# Sequence changes in a 75-residue minibinder against a winged helix-turn-helix transcriptional regulator from Actinomycetes

Target sequence: MHSDQQICRTSQDAIEFIGRRWVGVVLIAGYLGASRFSEYRRFSAGISDRVLAQRLRELEQHGLIERTVVPTMPVQISYAPTPRGRSLVQALQPLVDWWHELPTPLTDAPTTPRESADTAGTGPRRS

Starting binder: SSPEEEAEDYRLFRRMLREAMEEGSARLFLMIARGAFSPGTLRRYVRRFRREFLEAGEFDEERLERFFDRLERAL

A model of the two together, with the target as the first chain:
Amino acid sequence: MHSDQQICRTSQDAIEFIGRRWVGVVLIAGYLGASRFSEYRRFSAGISDRVLAQRLRELEQHGLIERTVVPTMPVQISYAPTPRGRSLVQALQPLVDWWHELPTPLTDAPTTPRESADTAGTGPRRS
Amino acid sequence: SSPEEEAEDYRLFRRMLREAMEEGSARLFLMIARGAFSPGTLRRYVRRFRREFLEAGEFDEERLERFFDRLERAL
């Protein structure tokens, strides 16, 4: 029985998405309480308004940020992470800790990095 | 920057640092804050926030002291 022939390609797409410039920074800014466009811009220094708008739209399309129209006069737009977006930021925290290591050891982190997207693997390696 | 811009910057900083404290996310905070503020401004805002927070008699002072020590060391 060949149960390991099914390959999930979404993992490579996820890695490539989260690795795009500004995607992580914008999502993290929302996680930490940015809401209005100008607040995201403030914490994404060097980003153009066009690129920031594009990143927020992409994050919304991936279900990671929710855009909310507040019915005031004038209308106000709020961007906040969804529960899934907050979970993604929490999953990024060990990576950020590892890269900018303070002198506090990681307790459980794996030490062997995986190869990036160099092959579409035909099945699991040893597991 | 103008006093109004400075006040707005500090309010946003304060909101985001408070969220980082509640989530235990000092490094995530530093990652994005370093992109937004100069090192001098960061140090000034962290010291201001630390003073204000400790004067307010906030919960679990020892945990807060460790958090601020780690944060300032990383600046």
């Amino acid at each position: 029985m060949h149960s390991d022939q099914q390959i999930c390609r979404t993992s490579q797409d996820a890695i490539e998405f989260i690795g795009r410039r500004w995607v992580g920074v914008v999502l993290i800014a929302g996680y930490l309480g940015a809401s209005r466009f100008s607040e995201y811009r403030r914490f994404s220094a060097g980003i153009s308004d066009r690129v920031l708008a594009q990143r927020l739209r992409e994050l919304e399309q991936h279900g990671l940020i929710e855009r909310t129209v507040v019915p005031t006069m004038p209308v106000q737009i709020s961007y906040a992470p969804t529960p899934r977006g907050r979970s993604l930021v929490q999953a990024l925290q060990p990576l950020v800790d590892w890269w900018h290591e303070l002198p506090t050891p990681l307790t459980d982190a794996p030490t062997t990095p995986r190869e990036s997207a160099d092959t579409a693997g035909t099945g699991p390696r040893r597991s | 920057s103008s006093p109004e811009e400075e006040a707005e910057d500090y309010r946003l900083f304060r909101r985001m640092l408070r969220e980082a404290m509640e989530e235990g996310s000092a490094r995530l905070f530093l990652m994005i804050a370093r992109g937004a503020f100069s090192p001098g401004t960061l140090r000034r805002y962290v010291r201001r926030f630390r003073r204000e927070f400790l004067e307010a008699g906030e919960f679990d002072e020892e945990r807060l002291e460790r958090f601020f020590d780690r944060l300032e060391r990383a600046l």

The structures and the effects on binding described here are all computed by a structural model; they are plausible predictions, and none has been verified by measurement.

## 1. L12R/M31Q

The first round combined L12R, in the binder's first helix, with M31Q, in its second. The pair was predicted to diminish binding sharply, and the starting design remained the running best. Leu12 had lain against the target's Glu39, Arg42 and Phe43, whereas Arg12 kept only Phe43. Met31 had packed on the target's Ile28, and Gln31 made only slight contact with Val96 and His100. Placing a positive charge near the target's Arg42 probably suited this patch poorly, although the two swaps were not separated.

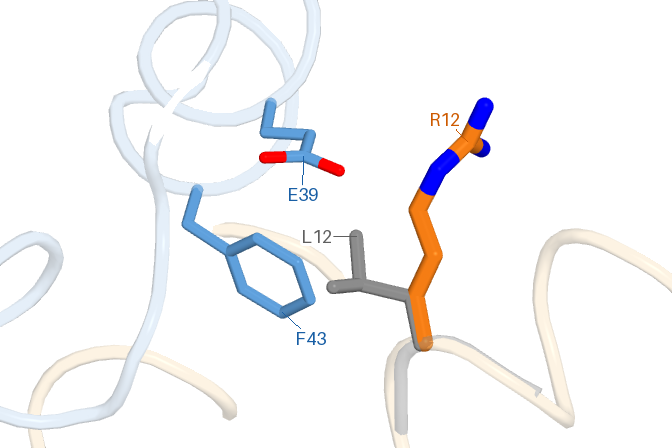
Close-up of L12R with the target's Glu39 and Phe43; the old side chain is gray, the new one orange and the target's residues blue. The close-ups each come from a single predicted structure, whose polar contacts are dashed; a bond that most other predictions lack is treated as absent in the text.

## 2. L28V

This round shortened a single side chain in helix 2, with L28V. Predicted binding was weaker, so Leu28 stayed. It had packed on the target's Ile28, Gln93 and Val96; Val28 kept Ile28 and added Tyr31 but no longer reached the other two. The likeliest reason is size, since valine is too small to fill the space that leucine occupied. Nearby, the binder's Arg27 also lost its packing on His100, and Ile32 its packing on Ala29.

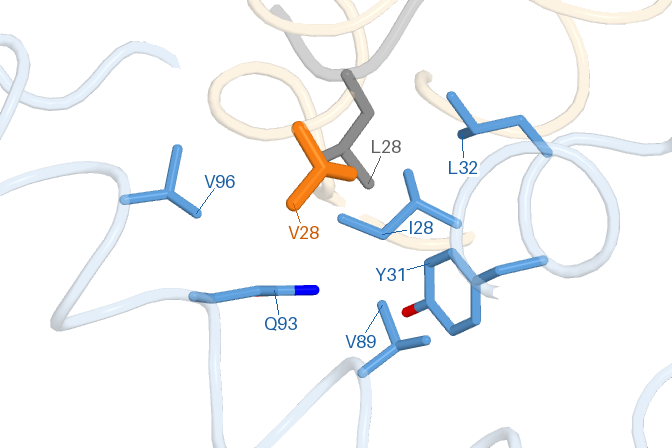
Close-up of L28V with the target's Ile28, Tyr31, Leu32, Val89, Gln93 and Val96.

## 3. S25P

S25P changed the loop between the first two helices. The swap was predicted to diminish binding, and the running best was unchanged. Ser25 had hydrogen-bonded to the target's Gln93, while Pro25 only grazed Gln93 and Leu32. Packing was also lost between Met16 and Ala29, between Phe29 and Leu32, and between Phe37 and Arg42. Proline's restricted backbone may have disturbed how the neighboring helices sat, which would fit losses spread this widely.

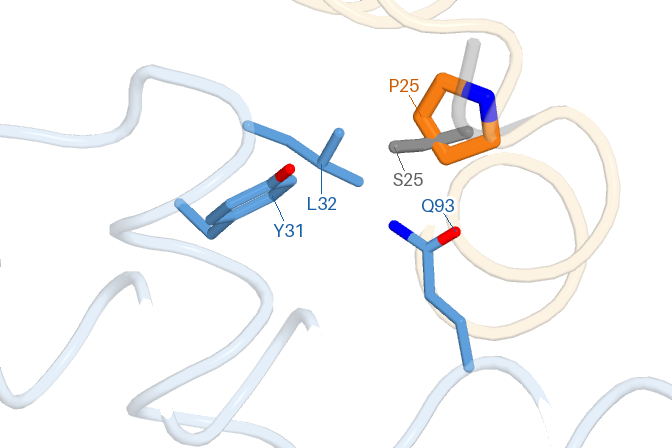
Close-up of S25P with the target's Tyr31, Leu32 and Gln93.

## 4. A26P/I32D/G35A/R50F

Four swaps were made together: A26P, I32D and G35A in helix 2, and R50F in helix 3. Predicted binding was far weaker, and none was kept. The binder was modelled in a different pose, so the old contacts did not simply carry over. Ile32 had packed on the target's Val25, Ile28, Ala29, Leu32 and Phe43; Asp32 instead formed a salt bridge with the target's Arg50. Ala35 packed on the target's Phe37 and Ala53, and its backbone hydrogen-bonded to Tyr79. Positions 26 and 50 of the binder had no steady contact before or after. An acidic group is a poor match for the greasy pocket that held Ile32, which may have contributed, but the round cannot assign the loss to one swap.

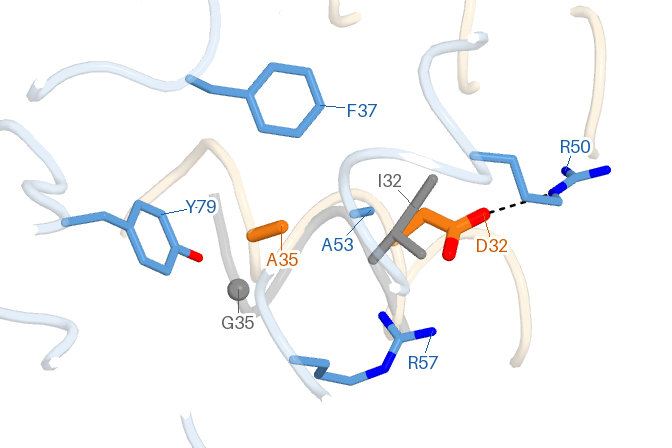
Close-up of I32D and G35A with the target's Phe37, Arg50, Ala53, Arg57 and Tyr79.

## 5. L12W/E23R/R27G/I32V

This round joined L12W and E23R in helix 1 with R27G and I32V in helix 2. Together they were predicted to diminish binding, and the running best stood. Trp12 covered the same Glu39, Arg42 and Phe43 as Leu12. Arg23 still packed on the target's Tyr31 but lost the hydrogen bond to it and the salt bridge with Arg86 that Glu23 had made. Val32 kept Ile28, Ala29 and Phe43 but gave up Val25 and Leu32. At position 27, the arginine had packed along Val96, Asp97, His100, Glu101 and Leu102 and paired with Asp97; Gly27 offered only a backbone hydrogen bond to Asp97. Glycine has no side chain to replace that coverage, a plausible part of the loss, though the four effects remain entangled.

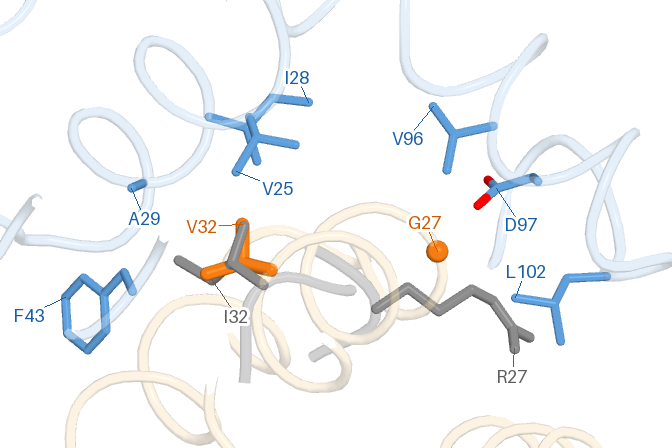
Close-up of I32V and R27G with the target's Val25, Ile28, Ala29, Phe43, Val96, Asp97 and Leu102.

## 6. S25R/R27H/I32D/F37L

Another four-part round placed S25R and F37L in loops and R27H and I32D in helix 2. Predicted binding fell a long way, and all four swaps were dropped. The model did not settle on a reliable placement for this variant, so its new contacts cannot be read. What was at stake is clearer: Ser25's hydrogen bond to Gln93, Arg27's broad contact around Asp97, Ile32's nonpolar packing, and Phe37's packing on Arg42 and Phe43. Putting a charged aspartate where isoleucine had met nonpolar residues is a likely contributor, but not an isolated one.

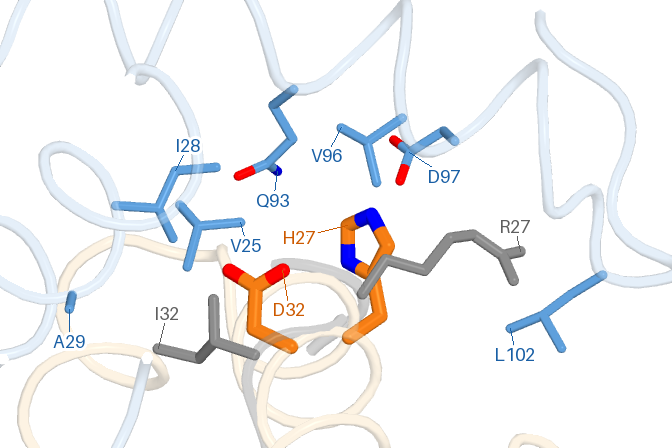
Close-up of R27H and I32D with the target's Val25, Ile28, Ala29, Gln93, Val96, Asp97 and Leu102.

## 7. E23Y

E23Y tested an aromatic side chain near the end of helix 1. Predicted binding was weaker, and Glu23 was retained. The glutamate had hydrogen-bonded to and packed on the target's Tyr31, and had paired with Arg86. Tyr23 met Tyr31 only lightly and made neither polar contact. Losing the negative charge, and with it the pairing to Arg86, probably outweighed anything the aromatic ring could offer.

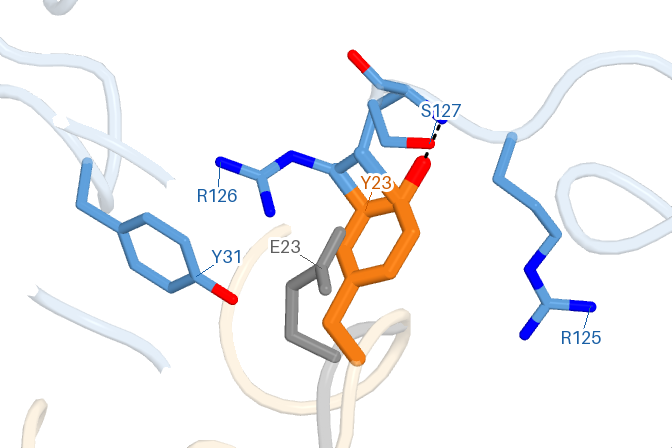
Close-up of E23Y with the target's Tyr31, Arg125, Arg126 and Ser127.

## 8. A36W/F37W

Two neighboring residues at the end of helix 2 and the start of the next loop became tryptophan, as A36W/F37W. The pair was predicted to diminish binding severely, and the running best did not move. Ala36 had packed on the target's Phe43, with its backbone hydrogen-bonded to Arg42. Trp36 packed on Arg42 without that hydrogen bond, and Trp37 had no steady contact where Phe37 had covered Arg42 and Phe43. The pose shifted, and Met16, Phe29 and Ile32 each lost packing. So much added bulk probably could not fit in this close-packed corner, but the round does not show which tryptophan did more harm.

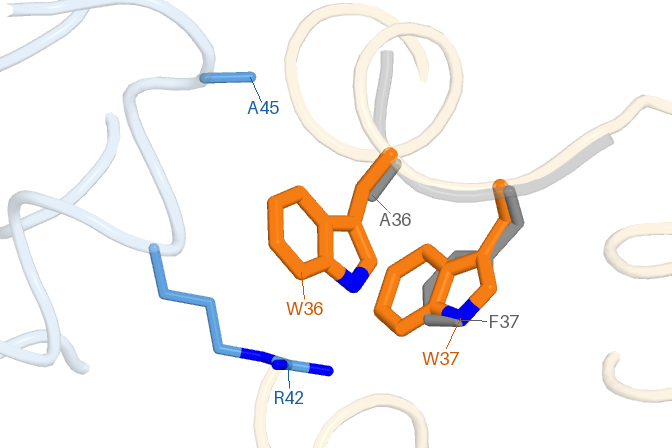
Close-up of A36W and F37W with the target's Arg42 and Ala45.

## 9. R27K

R27K exchanged one positively charged residue for another in helix 2. Predicted binding was essentially unchanged, so the arginine was kept. Lys27 preserved the salt bridge with the target's Asp97 and the packing on Leu102, but lost Val96, His100 and Glu101. The pose shifted a little, and the binder's Glu8 gained a salt bridge with the target's Arg36. Conserving the positive charge opposite Asp97 may explain why the narrower contact cost so little.

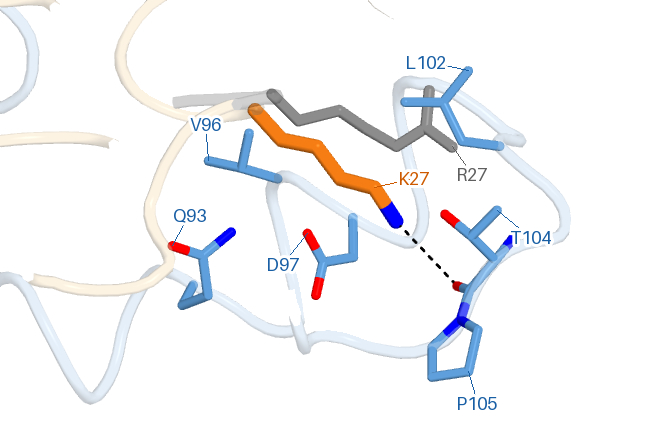
Close-up of R27K with the target's Gln93, Val96, Asp97, Leu102, Thr104 and Pro105.

## 10. E19R

E19R reversed a charge in the middle of helix 1. It was predicted to boost binding, and Arg19 was carried into the new running best. Glu19 had packed on the target's Leu32 and formed a salt bridge with Arg86; Arg19 kept the first contact and gave up the second. Farther away, the binder's Arg63 now packed on Pro110 and Phe67 on Leu106, while Met31 lost Ile28. The local contacts do not explain the gain, since a favorable charge pair disappeared.

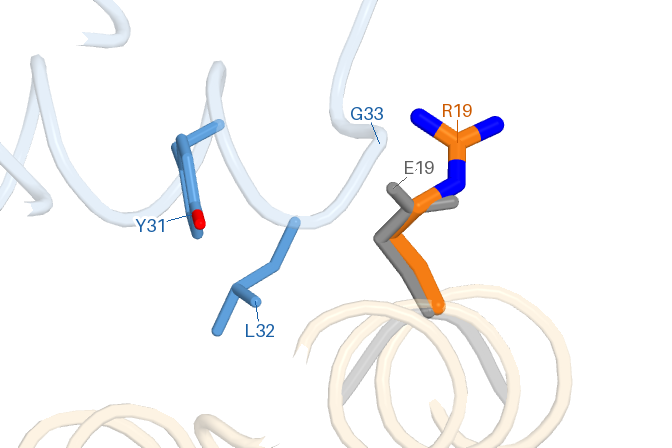
Close-up of E19R with the target's Tyr31, Leu32 and Gly33.

## 11. M16A/S25A/I32V/G35R

Built on Arg19, this round combined M16A in helix 1, S25A in the loop, and I32V and G35R in helix 2. Predicted binding was stronger, and all four swaps joined the running best. Ala16 kept Phe43 but not Ala29 or Leu32, Ala25 lost the hydrogen bond to Gln93, and Val32 retained Ile28, Ala29 and Phe43 without Val25. The clear addition was at position 35. Gly35 had barely met the target's Ala45, whereas Arg35 packed on Trp22, Phe43 and Ser44, and its side chain hydrogen-bonded to Ala45's backbone. That new reach is the most plausible source of the improvement, though the swaps were never tested apart.

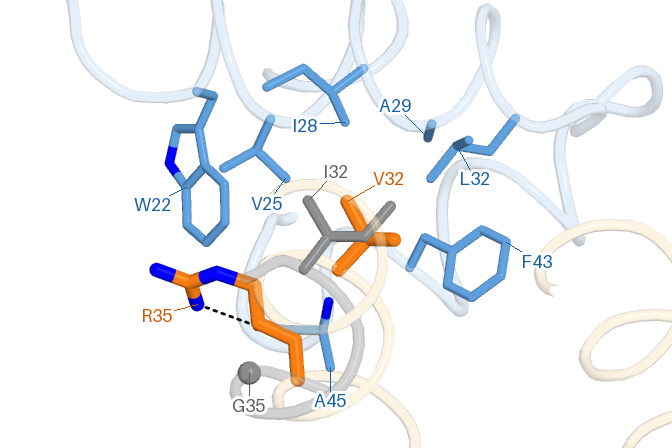
Close-up of I32V and G35R with the target's Trp22, Val25, Ile28, Ala29, Leu32, Phe43 and Ala45.

## 12. D60P

D60P altered a loop away from the interface. Predicted binding was level with the running best, and Asp60 stayed. Neither residue touched the target steadily, and no other contact changed. A position this remote would be expected to matter mainly through the binder's own fold, and no such effect was evident.

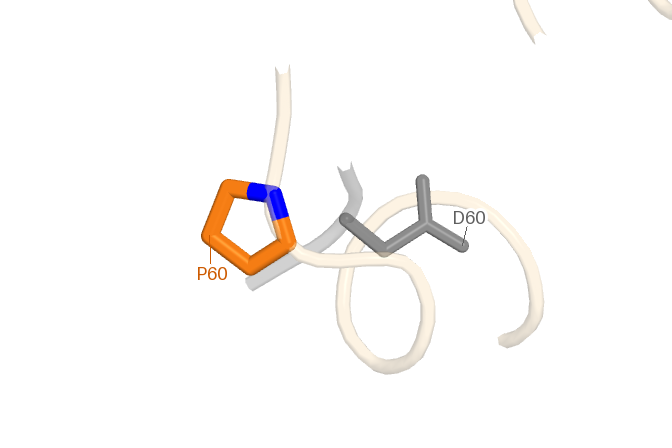
Close-up of D60P, with no target residue near enough to be drawn.

## 13. A26H/L42I

This round paired A26H in helix 2 with L42I in helix 3. The combination was predicted to boost binding, and both swaps were carried forward. Neither position had steady contact with the target before or after. Elsewhere, Arg27 gained a hydrogen bond to the target's His100, while the binder's Arg70 lost a salt bridge with Asp97. These contacts do not account for the result, and the contribution of each swap is unknown.

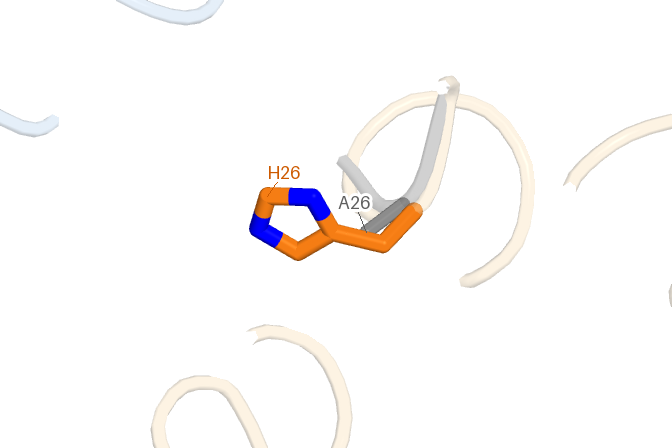
Close-up of A26H, with no target residue near enough to be drawn.

## 14. R19L/R27E

R19L in helix 1 and R27E in helix 2 each removed a positive charge. Predicted binding held steady, and the running best was not replaced. Leu19 packed on the target's Leu32 just as Arg19 had. Glu27 still packed on Val96 and His100, but lost the salt bridge with Asp97 and the hydrogen bond to His100. The remaining packing may have softened the loss of charge pairing, although one swap could also have masked the other.

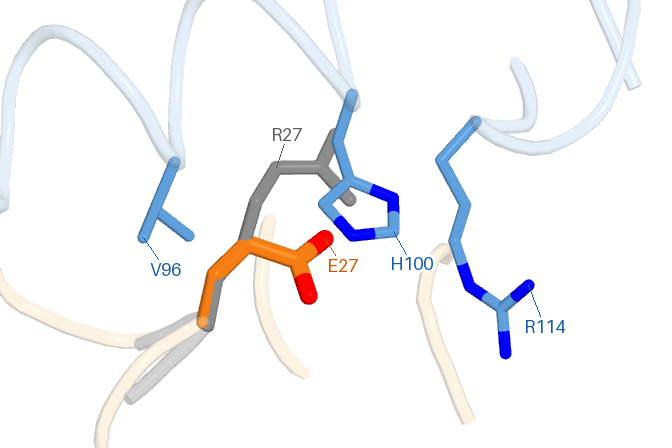
Close-up of R27E with the target's Val96, His100 and Arg114.

## 15. D9I

D9I replaced an acidic residue near the start of helix 1 with a nonpolar one. Predicted binding was about equal, so Asp9 remained. Its salt bridge with the target's Arg42 gave way to packing by Ile9 on the same residue. Arg27 lost its hydrogen bond to His100, and Arg35 exchanged Val25 for Phe43 and Ser44. Nonpolar contact with Arg42 seems to have compensated for the missing charge pair.

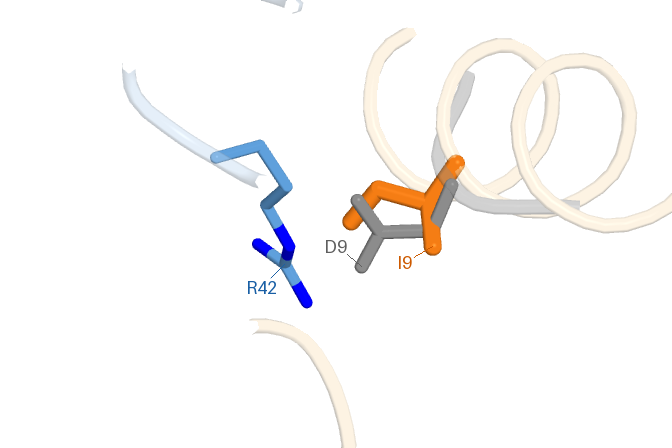
Close-up of D9I with the target's Arg42.

## 16. M31R

M31R brought a long, charged side chain to helix 2. It made no clear difference to predicted binding, and Met31 was kept. Met31 had packed on the target's Ile28; Arg31 touched Val25, Ile28, Val96 and His100 only lightly. Leu28 gained packing on Tyr31, while Arg27 lost its hydrogen bond to His100. A flexible side chain may be accommodated here without strong contact.

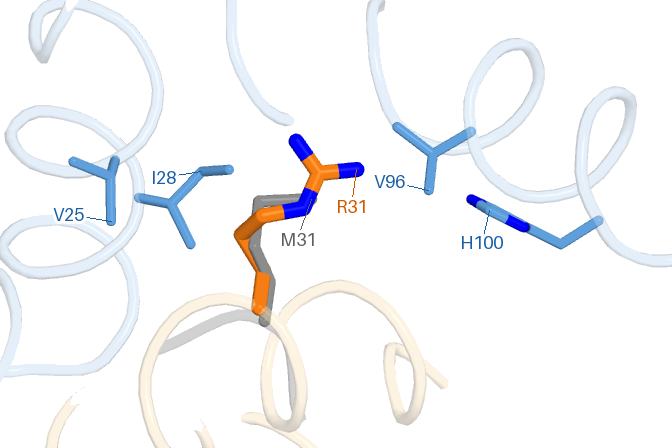
Close-up of M31R with the target's Val25, Ile28, Val96 and His100.

## 17. A20E

A20E put a larger, acidic residue in helix 1. Predicted binding was far weaker, and Ala20 stayed. Both residues only skimmed the target's Leu32. Arg19's side chain gained a hydrogen bond to Tyr31's backbone, and Val32 moved its packing from Ala29 to Leu32. A bulky charge beside leucine is probably unwelcome, though the modest contact changes do not fully explain so large a drop.

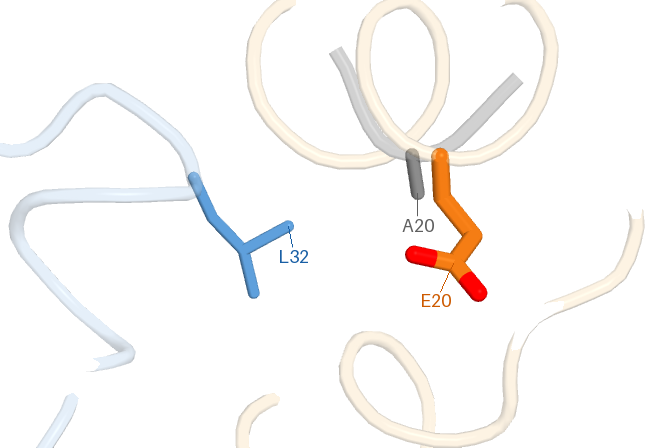
Close-up of A20E with the target's Leu32.

## 18. M31A

M31A cut the same helix 2 side chain back to a single methyl group. Predicted binding was again about the same, and Met31 was retained. Ala31 had no steady contact with the target, so the packing on Ile28 was lost, while Leu28 picked up Tyr31. That neighboring contact may have offset the loss.

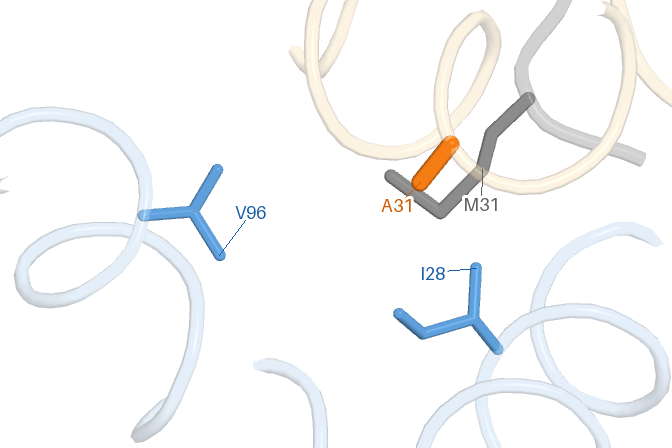
Close-up of M31A with the target's Ile28 and Val96.

## Final design

The overall best was the design reached in round 13, carrying M16A/E19R/S25A/A26H/I32V/G35R/L42I. Its predicted binding was much stronger than that of the starting design.

Final binder: SSPEEEAEDYRLFRRALRRAMEEGAHRLFLMVARRAFSPGTIRRYVRRFRREFLEAGEFDEERLERFFDRLERAL

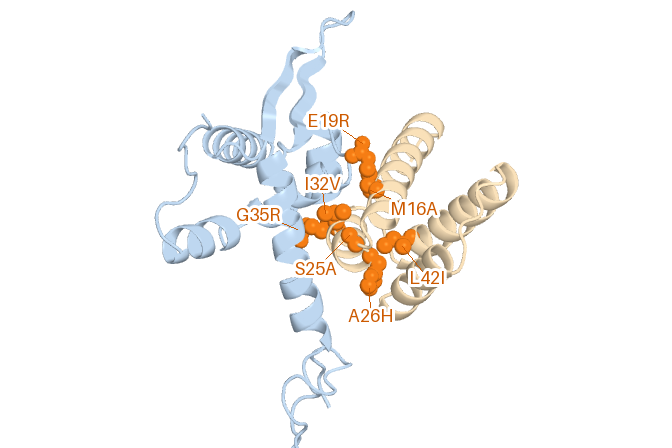
The whole final complex, with the target pale blue, the binder pale orange and the side chains that differ from the start shown as orange spheres.

## What this target favors in a binder

The predictions favor a nonpolar center where the binder's helix 2 meets the target's Ile28, Ala29 and Phe43. Leucine is preferred to valine at position 28. At position 32, isoleucine and valine both appeared in strong designs, while both combinations containing aspartate fared badly. Leu12 supports the edge of this center against Glu39, Arg42 and Phe43; arginine there looks unwise, though it was tried only alongside another swap.

Around the center, polar side chains are favored where they have partners. Glu23 is best kept facing Tyr31, since tyrosine weakened predicted binding and arginine appeared in a weaker combination. Arg35 is promising because it reaches Trp22 and the backbone of Ala45, though its benefit was not isolated. At position 27, arginine and lysine both suit Asp97. Glutamate was tolerated in a pair, so the charge match is helpful at most, not proven essential.

Some positions are forgiving. Position 9 accepted aspartate or isoleucine against Arg42, and position 31 accepted methionine, arginine or alanine. At position 19, arginine was favored over glutamate, and leucine was tolerated in a pair, so positive charge may not be the key.

The predictions advise against glutamate at position 20, proline at position 25 and paired tryptophans at positions 36 and 37. Small Ala36, with its backbone hydrogen bond to Arg42, and Phe37 beside it are the safer choice. Finally, A26H/L42I suggests that residues without target contact can matter, but the reason remains open.